A nanobody against the FAD-binding domain of cytochrome b5 reductase

The surface this nanobody covers is a patch of strands and adjoining loops, where hydrophobic side chains lie beside charged ones. It belongs to the FAD-binding FR-type domain of NADH-cytochrome b5 reductase 1 from Lodderomyces elongisporus.

Target: DKFQKFPLISKTQVSHNSAIYRFGLPNPTDTLNLPIGQHISIGTIIDGKEVVRSYTPISLGDQQGHFDLLIKTYENGNISRHVAEKQVGDFVEIRGPKGFFTYT

Starting nanobody: QVQLQESGGGLVQAGGSLRLSCAASGTISSDYSMGWYRQAPGKQREWVAGIFSGFGTFYADFVKGRFTISRDNAKNTVFLQMNSLKPEDTAVYYCNRRTESGSAADGPWGKGTQVTVSS

Predicted starting complex, target first:
Amino acid sequence: DKFQKFPLISKTQVSHNSAIYRFGLPNPTDTLNLPIGQHISIGTIIDGKEVVRSYTPISLGDQQGHFDLLIKTYENGNISRHVAEKQVGDFVEIRGPKGFFTYT
Amino acid sequence: QVQLQESGGGLVQAGGSLRLSCAASGTISSDYSMGWYRQAPGKQREWVAGIFSGFGTFYADFVKGRFTISRDNAKNTVFLQMNSLKPEDTAVYYCNRRTESGSAADGPWGKGTQVTVSS
């Protein structure tokens, strides 16, 4: 599916190089439609090229209004560094399998 | 470039209320995300609340229903209604505008407005 923008609404450091990133959904009752064992992807453009990395949300599938990713930041990891440079209030481009999230 | 001016801060007793205003020199359209941030002495600036284009409003966990962000596009103004204030809310409060691709770290930042909550 296509990348959609989600706002980063919380960032909780859990180790020197890992944090829980919380992203908001448009409505407080929204949930993700992500089957167990599936993942979502964060993407960005670096030097004119699309770079993508997959992550499995740590939030439960019935969590309403947001979803959470645990991301470890690697020195040479393009996406993990991209996300680590974001501040709360910024948007991040994220996609999942077809039907992952549909605006209503 | 939009210039932002925060106002409405002051000294208030714990449990009191303040309404902060953020006046913009340019148009604040629904295409822009707007946010409030705060910085206490010796701490990093932290996000408080935001209006996100296409998503509505979100609040930091510490707000716990006490603050409400709103905007009046006709007046090019964003507000932060702060109720049930606590001494830990003492800080300089800043507003900021976001494009969907920008970062809060890059600014621009206004001068801020001081909020001091006494016990």
């Amino acid at each position: 599916d296509k990348f959609q923008k989600f706002p980063l609404i919380s960032k909780t450091q859990v180790s020197h190089n890992s944090a829980i990133y919380r992203f908001g959904l448009p409505n407080p009752t929204d949930t993700l439609n992500l089957p167990i064992g599936q993942h979502i992807s964060i993407g960005t453009i670096i030097d004119g090229k699309e770079v993508v990395r997959s992550y499995t949300p740590i939030s439960l599938g019935d969590q309403q209004g947001h979803f959470d990713l645990l991301i470890k930041t690697y020195e040479n990891g393009n996406i993990s560094r991209h996300v680590a440079e974001k501040q709360v209030g910024d948007f991040v481009e994220i996609r999942g399998p077809k039907g992952f999230f549909t605006y209503t | 470039q939009v210039q932002l001016q925060e106002s409405g801060g002051g000294l208030v007793q714990a449990g009191g209320s303040l309404r902060l205003s953020c006046a913009a020199s340019g148009t604040i359209s629904s295409d822009y995300s707007m946010g409030w941030y705060r910085q206490a002495p010796g701490k990093q600036r932290e996000w408080v609340a935001g209006i996100f284009s296409g998503f509505g409003t979100f609040y930091a966990d510490f707000v716990k229903g006490r603050f409400t962000i709103s905007r009046d596009n006709a007046k090019n103004t964003v507000f932060l209604q702060m109720n049930s204030l606590k001494p830990e809310d003492t800080a300089v409060y800043y507003c900021n505008r976001r494009t969907e691709s920008g970062s809060a770290a890059d600014g621009p930042w206004g001068k801020g407005t001081q909020v001091t909550v006494s016990s």

Nothing here is measured in a laboratory: structures and outcomes alike are computed. Residues are numbered sequentially along each chain, without an antibody scheme. Every substitution is in the binder, and each design is made from and compared with the working design, the best so far.

1. Problem: Binder Phe58 in CDR2 rests on target Ile9 and Gly24; in CDR3, Gly102 grazes target Asp90 and Ala104 makes a backbone hydrogen bond to it. Is F58L+G102Q+A104P predicted to bind less well than the start? Solution: Yes, far less well, with no reliable pose. Proline lacks an amide hydrogen and may disrupt the backbone bond, but no substitution is isolated.

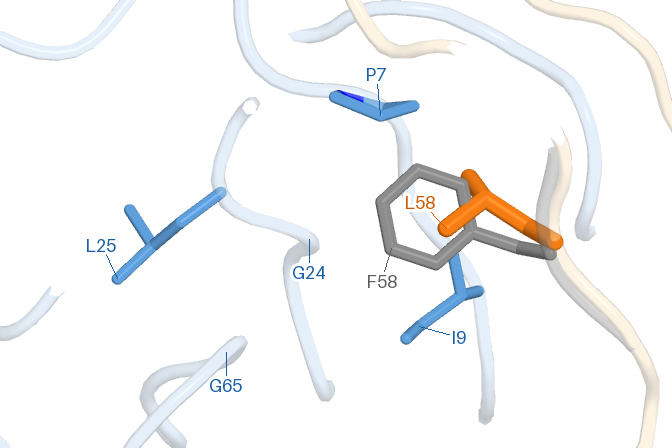
F58L near target Pro7, Ile9 and Gly24, with the old side chain gray, the new one orange and target residues blue. The close-ups each come from a single predicted structure, whose polar contacts are dashed; some don't hold up in repeat predictions, and the text doesn't count them.

2. Problem: Binder Phe52 in CDR2 lies against target Pro7, Gly89 and Phe91. Does F52Y make the binder less effective in the prediction? Solution: No, more effective, and this becomes the working design. Tyr52 keeps that packing and hydrogen-bonds to the Gly89 backbone. The added hydroxyl probably anchors a ring that already fits.

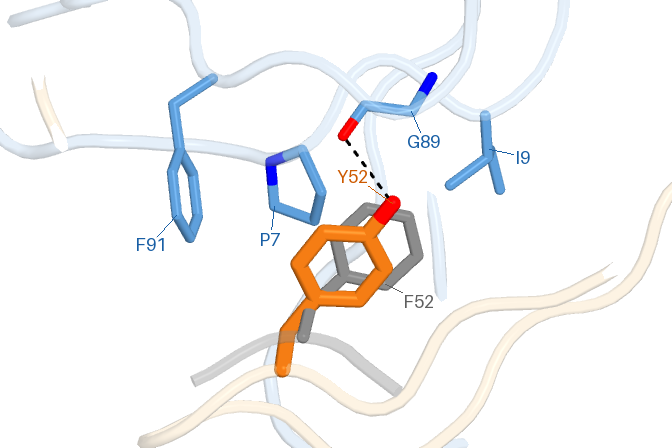
F52Y with target Pro7, Gly89 and Phe91.

3. Problem: Binder Ala105 in CDR3 nestles against target Gln87. Does A105Q help or harm predicted binding? Solution: It harms. Gln105 finds no lasting partner, and binder Phe55 leaves target Gly24. The longer side chain may sit less comfortably here than a methyl group.

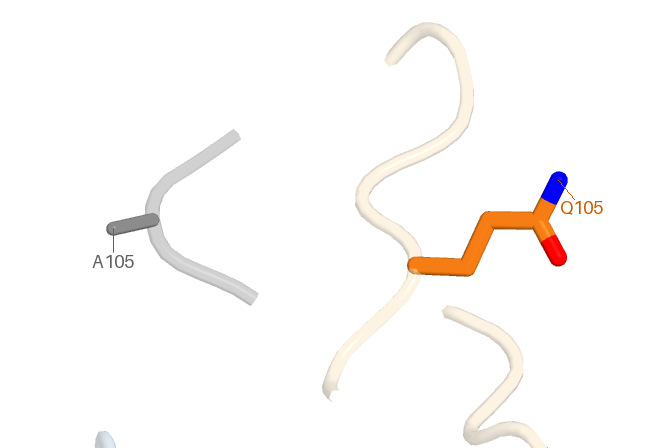
A105Q, with no target residue near enough to draw.

4. Problem: Binder Tyr52 covers target Pro7, Gly89 and Phe91 and bonds to the Gly89 backbone. Is the Y52R variant a stronger predicted binder? Solution: No, weaker. The pose moves, Arg52 retains only Phe91, and binder Phe55 loses much of its packing. Binder Asp61 gains a salt bridge to target Arg22, apparently too little to replace the ring and its hydrogen bond.

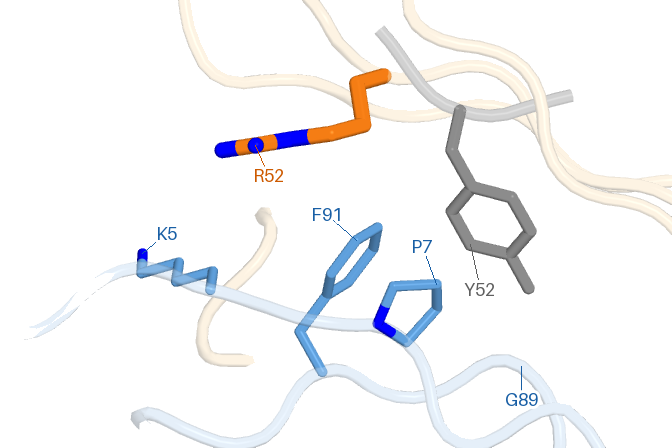
Y52R with target Lys5, Pro7, Gly89 and Phe91.

5. Problem: Binder Ser33 in CDR1 touches target Phe91. Does S33V favour or disfavour modelled binding? Solution: Neither, it seems, so Ser33 stays. Val33 meets the same ring, while binder Phe55 trades target Gly24 for Tyr103. Either small side chain appears to fit.

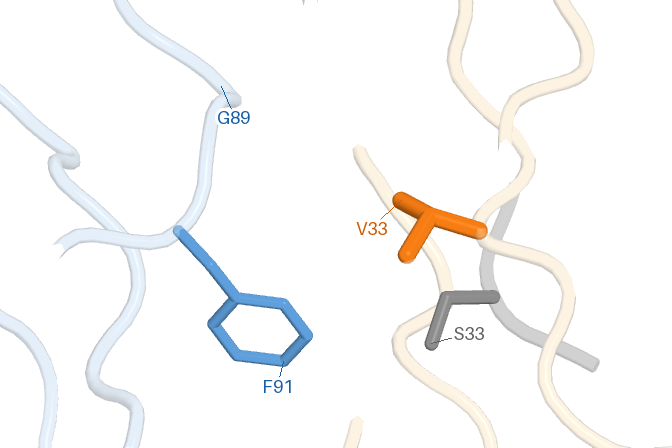
S33V with target Gly89 and Phe91.

6. Problem: Binder Phe58 covers target Pro7, Ile9 and Gly24; in CDR3, Glu100 forms a salt bridge with target Lys5, and Gly102 brushes target Lys86 and Asp90. Does F58M+E100R+G102D impair predicted binding? Solution: Yes, severely. The binder shifts, placing Met58 on target Ile45 and Arg100 faintly against target Glu50, with Asp102 unengaged. Binder Ser103 and Ala104 lose their hydrogen bonds to Asp90. No single substitution can be blamed.

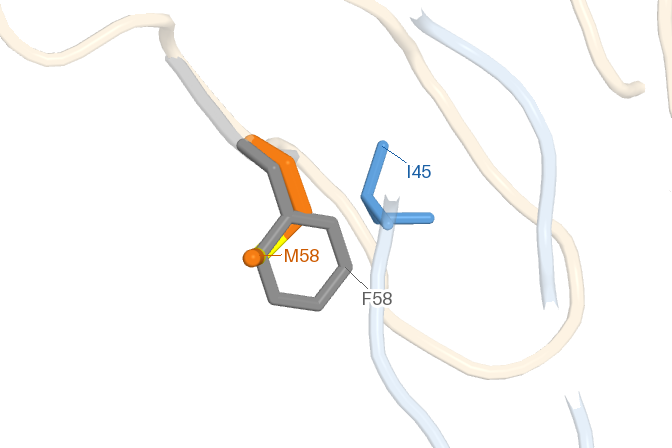
F58M with target Ile45.

7. Problem: Binder Phe55 in CDR2 spans target Lys5 to Pro7 and Gly24 to Pro26. Is F55G expected to bind less well than the working design? Solution: Yes, less well. Gly55 holds nothing, the pose changes, and binder Tyr52 loses its bond to target Gly89. The ring probably helps seat the whole loop.

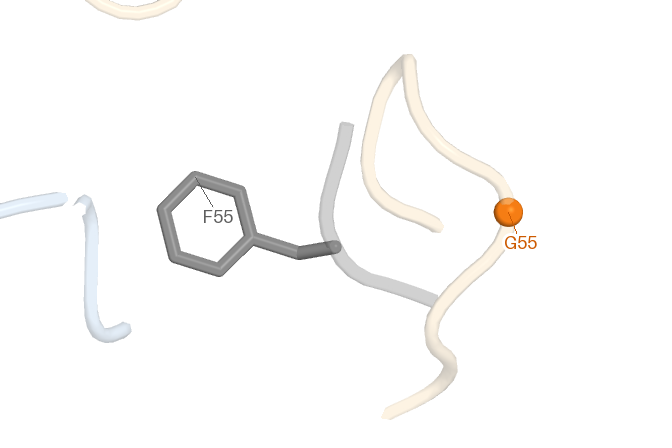
F55G, with no target residue within drawing range.

8. Problem: Binder Phe55 covers that same patch, while in CDR3 Thr99 skims target Phe91 and Ala105 meets target Gln87. Does F55Y+T99G+A105S make the modelled binder less effective? Solution: No, about equally effective, and it is not kept. Tyr55 exchanges the packing for a backbone hydrogen bond with target Tyr103; Gly99 and Ser105 lack steady partners. Binder Arg98 and Glu100 lose their salt bridges, while binder Ser101 gains a backbone bond to target Lys86. Gains may offset losses.

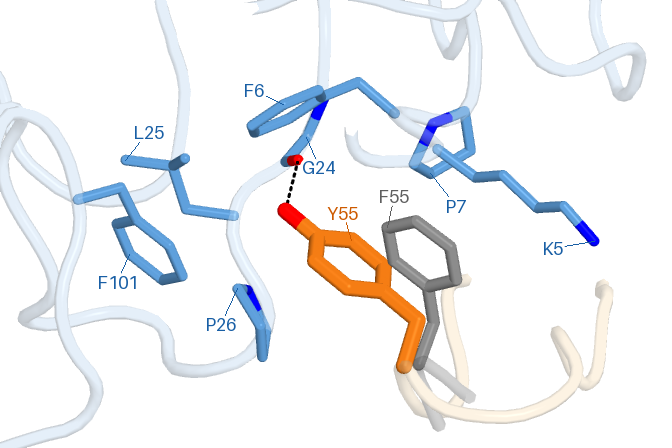
F55Y with target Lys5, Phe6, Pro7 and Pro26.

9. Problem: Binder Tyr52 bonds to target Gly89, Gly56 in CDR2 grazes target Pro26, and Ala105 rests on target Gln87. Does Y52D+G56A+A105G help or harm computed binding? Solution: It harms greatly, leaving no dependable pose. A carboxylate between target Pro7 and Phe91 is a plausible cause, though the other substitutions may contribute.

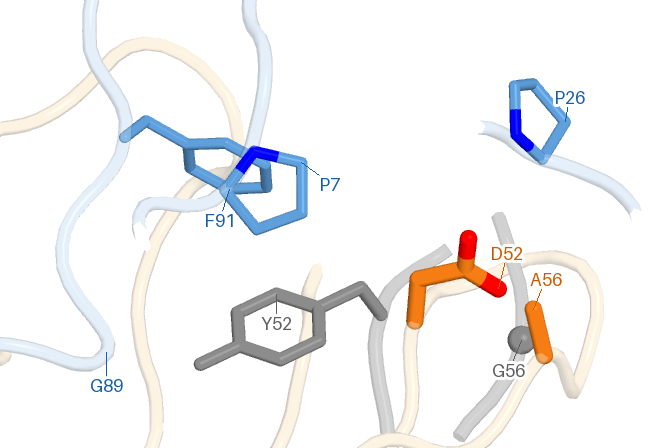
Y52D+G56A near target Pro7, Pro26, Gly89 and Phe91.

10. Problem: Binder Phe55 and Phe58 flank target Pro7 and Gly24, and Glu100 pairs with target Lys5. Is F55Y+F58Y+E100P a stronger predicted binder? Solution: No, much weaker, with no trustworthy pose. Tyr55 is tolerated in design 8, so suspicion leans toward the hydroxyl at 58 or a proline that stiffens CDR3.

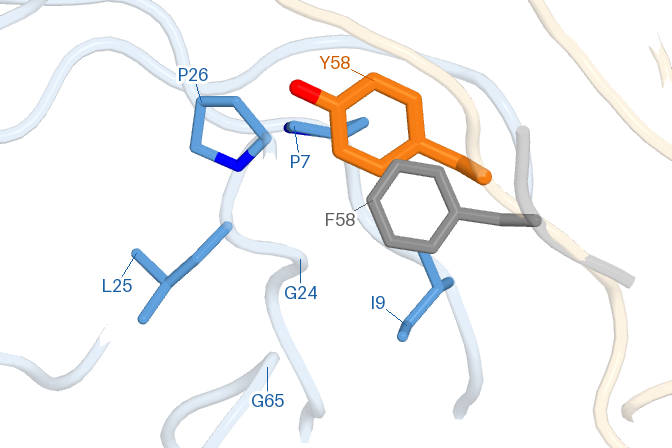
F58Y near target Pro7, Ile9 and Gly24.

11. Problem: Binder Ser33 touches target Phe91, Glu100 pairs with target Lys5, and Ala105 meets target Gln87. Does S33V+E100M+A105Q favour or disfavour predicted binding? Solution: It disfavours it. Val33 and Met100 contact Phe91, Met100 lies along Lys5 without a salt bridge, and Gln105 hydrogen-bonds to Gln87. Despite that bond, A105Q is a suspect, since it also loses alone.

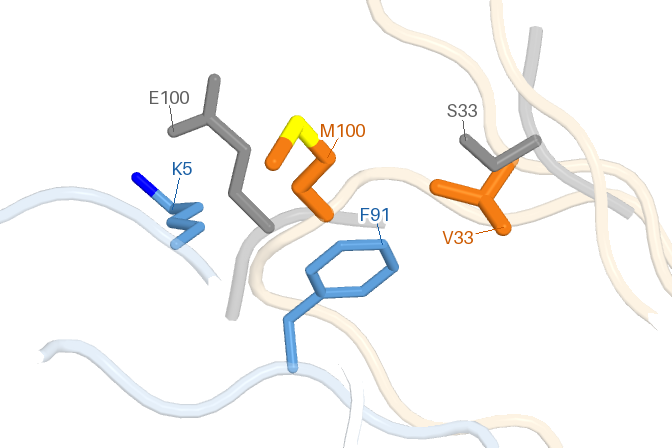
E100M+S33V with target Lys5 and Phe91.

12. Problem: Binder Tyr52 and Phe58 share target Pro7, and Ser103 in CDR3 hydrogen-bonds to target Asp90. Does Y52T+F58W+S103G impair modelled binding? Solution: Yes, badly. In a shifted pose, Thr52 keeps only target Phe91 and Gly103 merely brushes Lys86 and Asp90. Trp58 spreads from target Pro7 to Pro26 and Phe91, while binder Phe55 loses ground. The broader ring seemingly cannot make up for the lost hydrogen bonds.

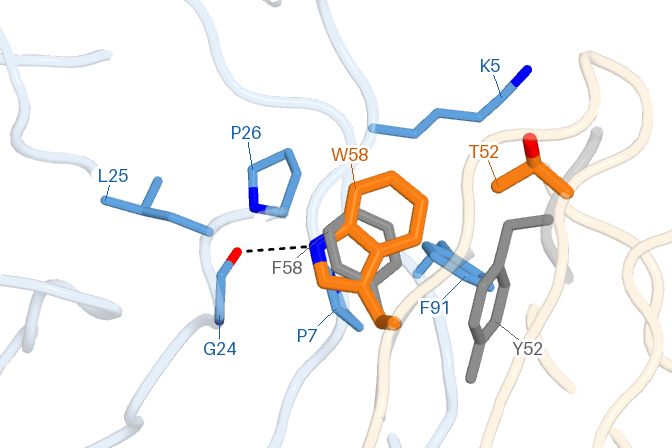
F58W+Y52T with target Pro7, Gly24, Pro26 and Phe91.

13. Problem: Binder Ile28 in CDR1 has no steady contact, Phe58 covers target Pro7, Ile9 and Gly24, and Gly102 brushes target Lys86 and Asp90. Is I28T+F58M+G102D predicted to bind less well? Solution: No, better, and it becomes the working design. Flexible Met58 preserves the packing, Thr28 stays unengaged, and binder Phe55 reaches target Tyr103. Yet Asp102 approaches the like-charged target Glu93, and binder Glu100 and Ala105 lose their contacts. The contacts do not explain the gain.

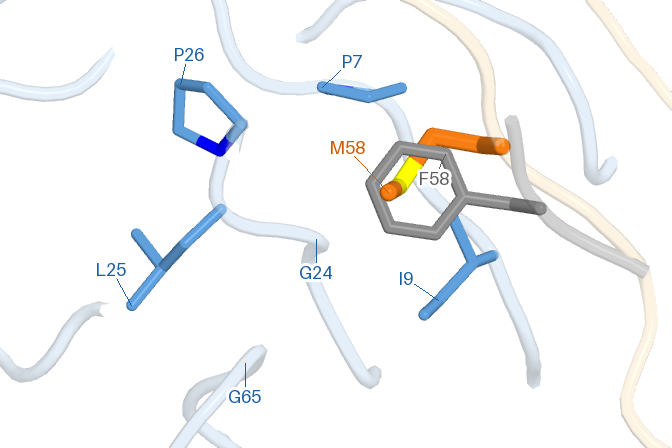
F58M with target Pro7, Ile9 and Gly24.

14. Problem: Binder Ser33 now only grazes target Phe91, while Thr57 in CDR2 and Glu100 have no steady partners. Does S33V+T57I+E100R make the binder less effective in the prediction? Solution: No, more effective, and all three are carried forward. Val33 packs against Phe91, Arg100 lies along target Lys5 and Phe91, and Ile57 stays clear. Binder Asp61 pairs with target Arg22. Fuller cover of Phe91 may help, though no substitution is isolated. All of design 6's substitutions are now present, so their effect seems to depend on context.

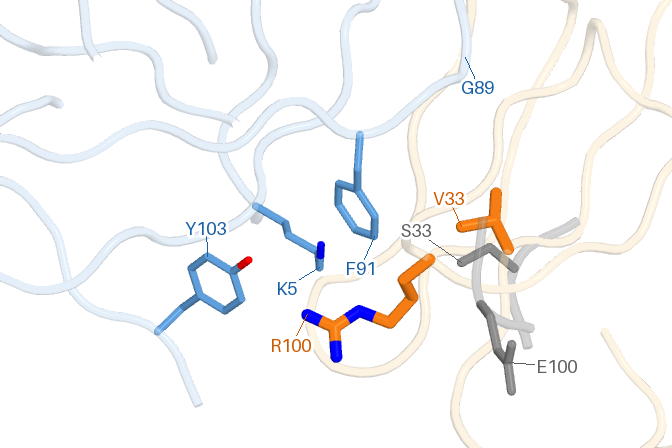
E100R+S33V with target Lys5, Gly89, Phe91 and Tyr103.

15. Problem: Binder Val33 presses on target Phe91, Ser53 in CDR2 skims it, and Ser101 in CDR3 hydrogen-bonds to target Lys5. Does V33F+S53M+S101G help or harm predicted binding? Solution: It harms considerably. Phe33 only brushes target Gly89, Met53 and Gly101 hold nothing, and the Asp61 salt bridge to target Arg22 disappears. Crowding near Phe91 and the missing serine hydroxyl could both matter.

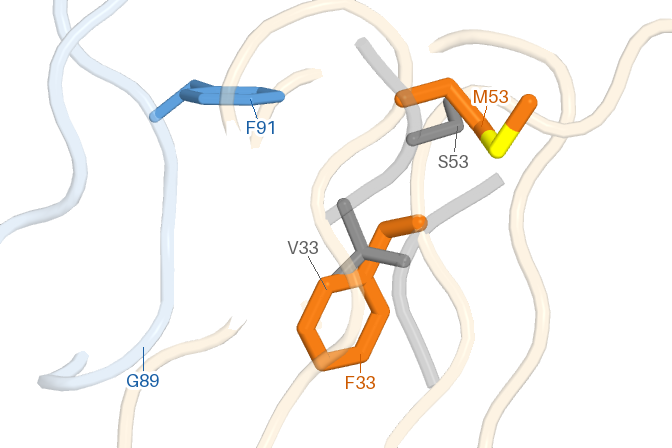
V33F+S53M with target Gly89 and Phe91.

16. Problem: Binder Tyr52 bonds to target Gly89, Arg100 lies on target Lys5 and Phe91, and Asp102 grazes target Asp90. Is Y52I+R100F+D102K a stronger modelled binder? Solution: No, far weaker, and no credible pose emerges. Isoleucine offers neither ring nor hydroxyl, a likely cost, although the CDR3 charges change too.

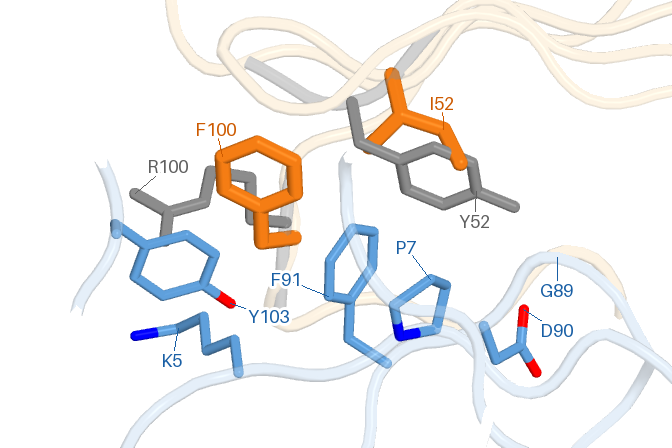
Y52I+R100F near target Lys5, Pro7, Gly89 and Phe91.

17. Problem: Binder Tyr52 bonds to target Gly89, Phe55 stretches from target Phe6 to Tyr103, and Ala105 meets target Gln87. Does Y52T+F55Y+A105R favour or disfavour computed binding? Solution: It strongly disfavours it, with no reliable pose. Shortening 52 and lengthening 105 both echo earlier losses, but their shares cannot be separated.

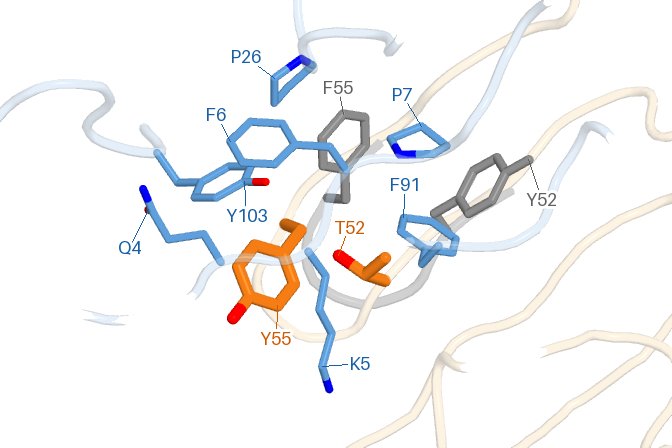
F55Y+Y52T near target Phe6, Pro7, Phe91 and Tyr103.

18. Problem: Binder Arg98 in CDR3 forms a salt bridge with target Asp90 and a hydrogen bond to the target Gly89 backbone. Does R98W impair predicted binding? Solution: Yes, severely, leaving no dependable pose. Bulky, neutral tryptophan probably fits this polar spot poorly. Design 8 tolerates losing the salt bridge, so shape may matter as well as charge.

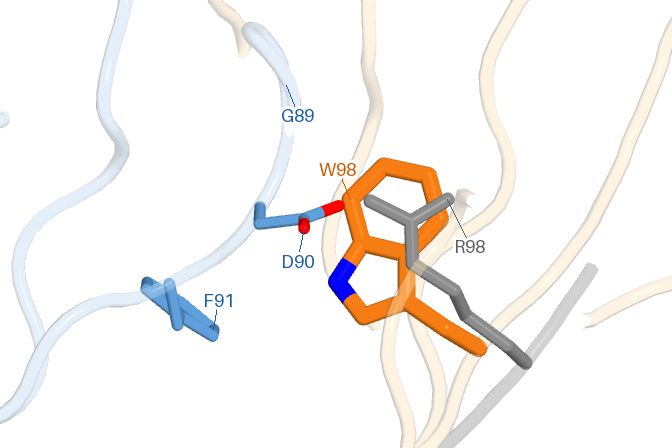
R98W near target Gly89, Asp90 and Phe91.

The best overall is design 14, carrying I28T+S33V+F52Y+T57I+F58M+E100R+G102D. It is predicted to bind far better than the start, with a confidently modelled interface.

Final nanobody: QVQLQESGGGLVQAGGSLRLSCAASGTTSSDYVMGWYRQAPGKQREWVAGIYSGFGIMYADFVKGRFTISRDNAKNTVFLQMNSLKPEDTAVYYCNRRTRSDSAADGPWGKGTQVTVSS

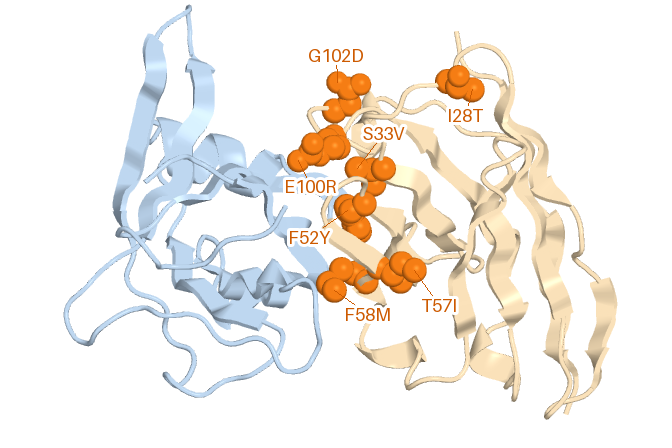
The final complex, with the target pale blue, the binder pale orange and side chains that differ from the start as orange spheres.

The predictions favour hydrophobic cover over target Pro7, Ile9, Pro26 and Phe91. Binder position 52 does best with tyrosine, whose ring packs while its hydroxyl can reach the Gly89 backbone. Position 55 suits an aromatic ring, 58 methionine or phenylalanine, and 33 a small side chain such as valine. Framework Trp47, never varied, covers target Ile9, Val88 and Gly89.

Beside that patch, the favoured design holds target Asp90 with binder Arg98, Ser103 and the Ala104 backbone. Binder Arg100 and Ser101 meet target Lys5, Asp61 pairs with target Arg22, and Ala105 rests on target Gln87. Single substitutions argue against arginine at 52, glycine at 55, tryptophan at 98 and glutamine at 105. Less certainly, the combined ones argue against other non-aromatic residues at 52, proline in CDR3 and extra bulk at 33 and 53.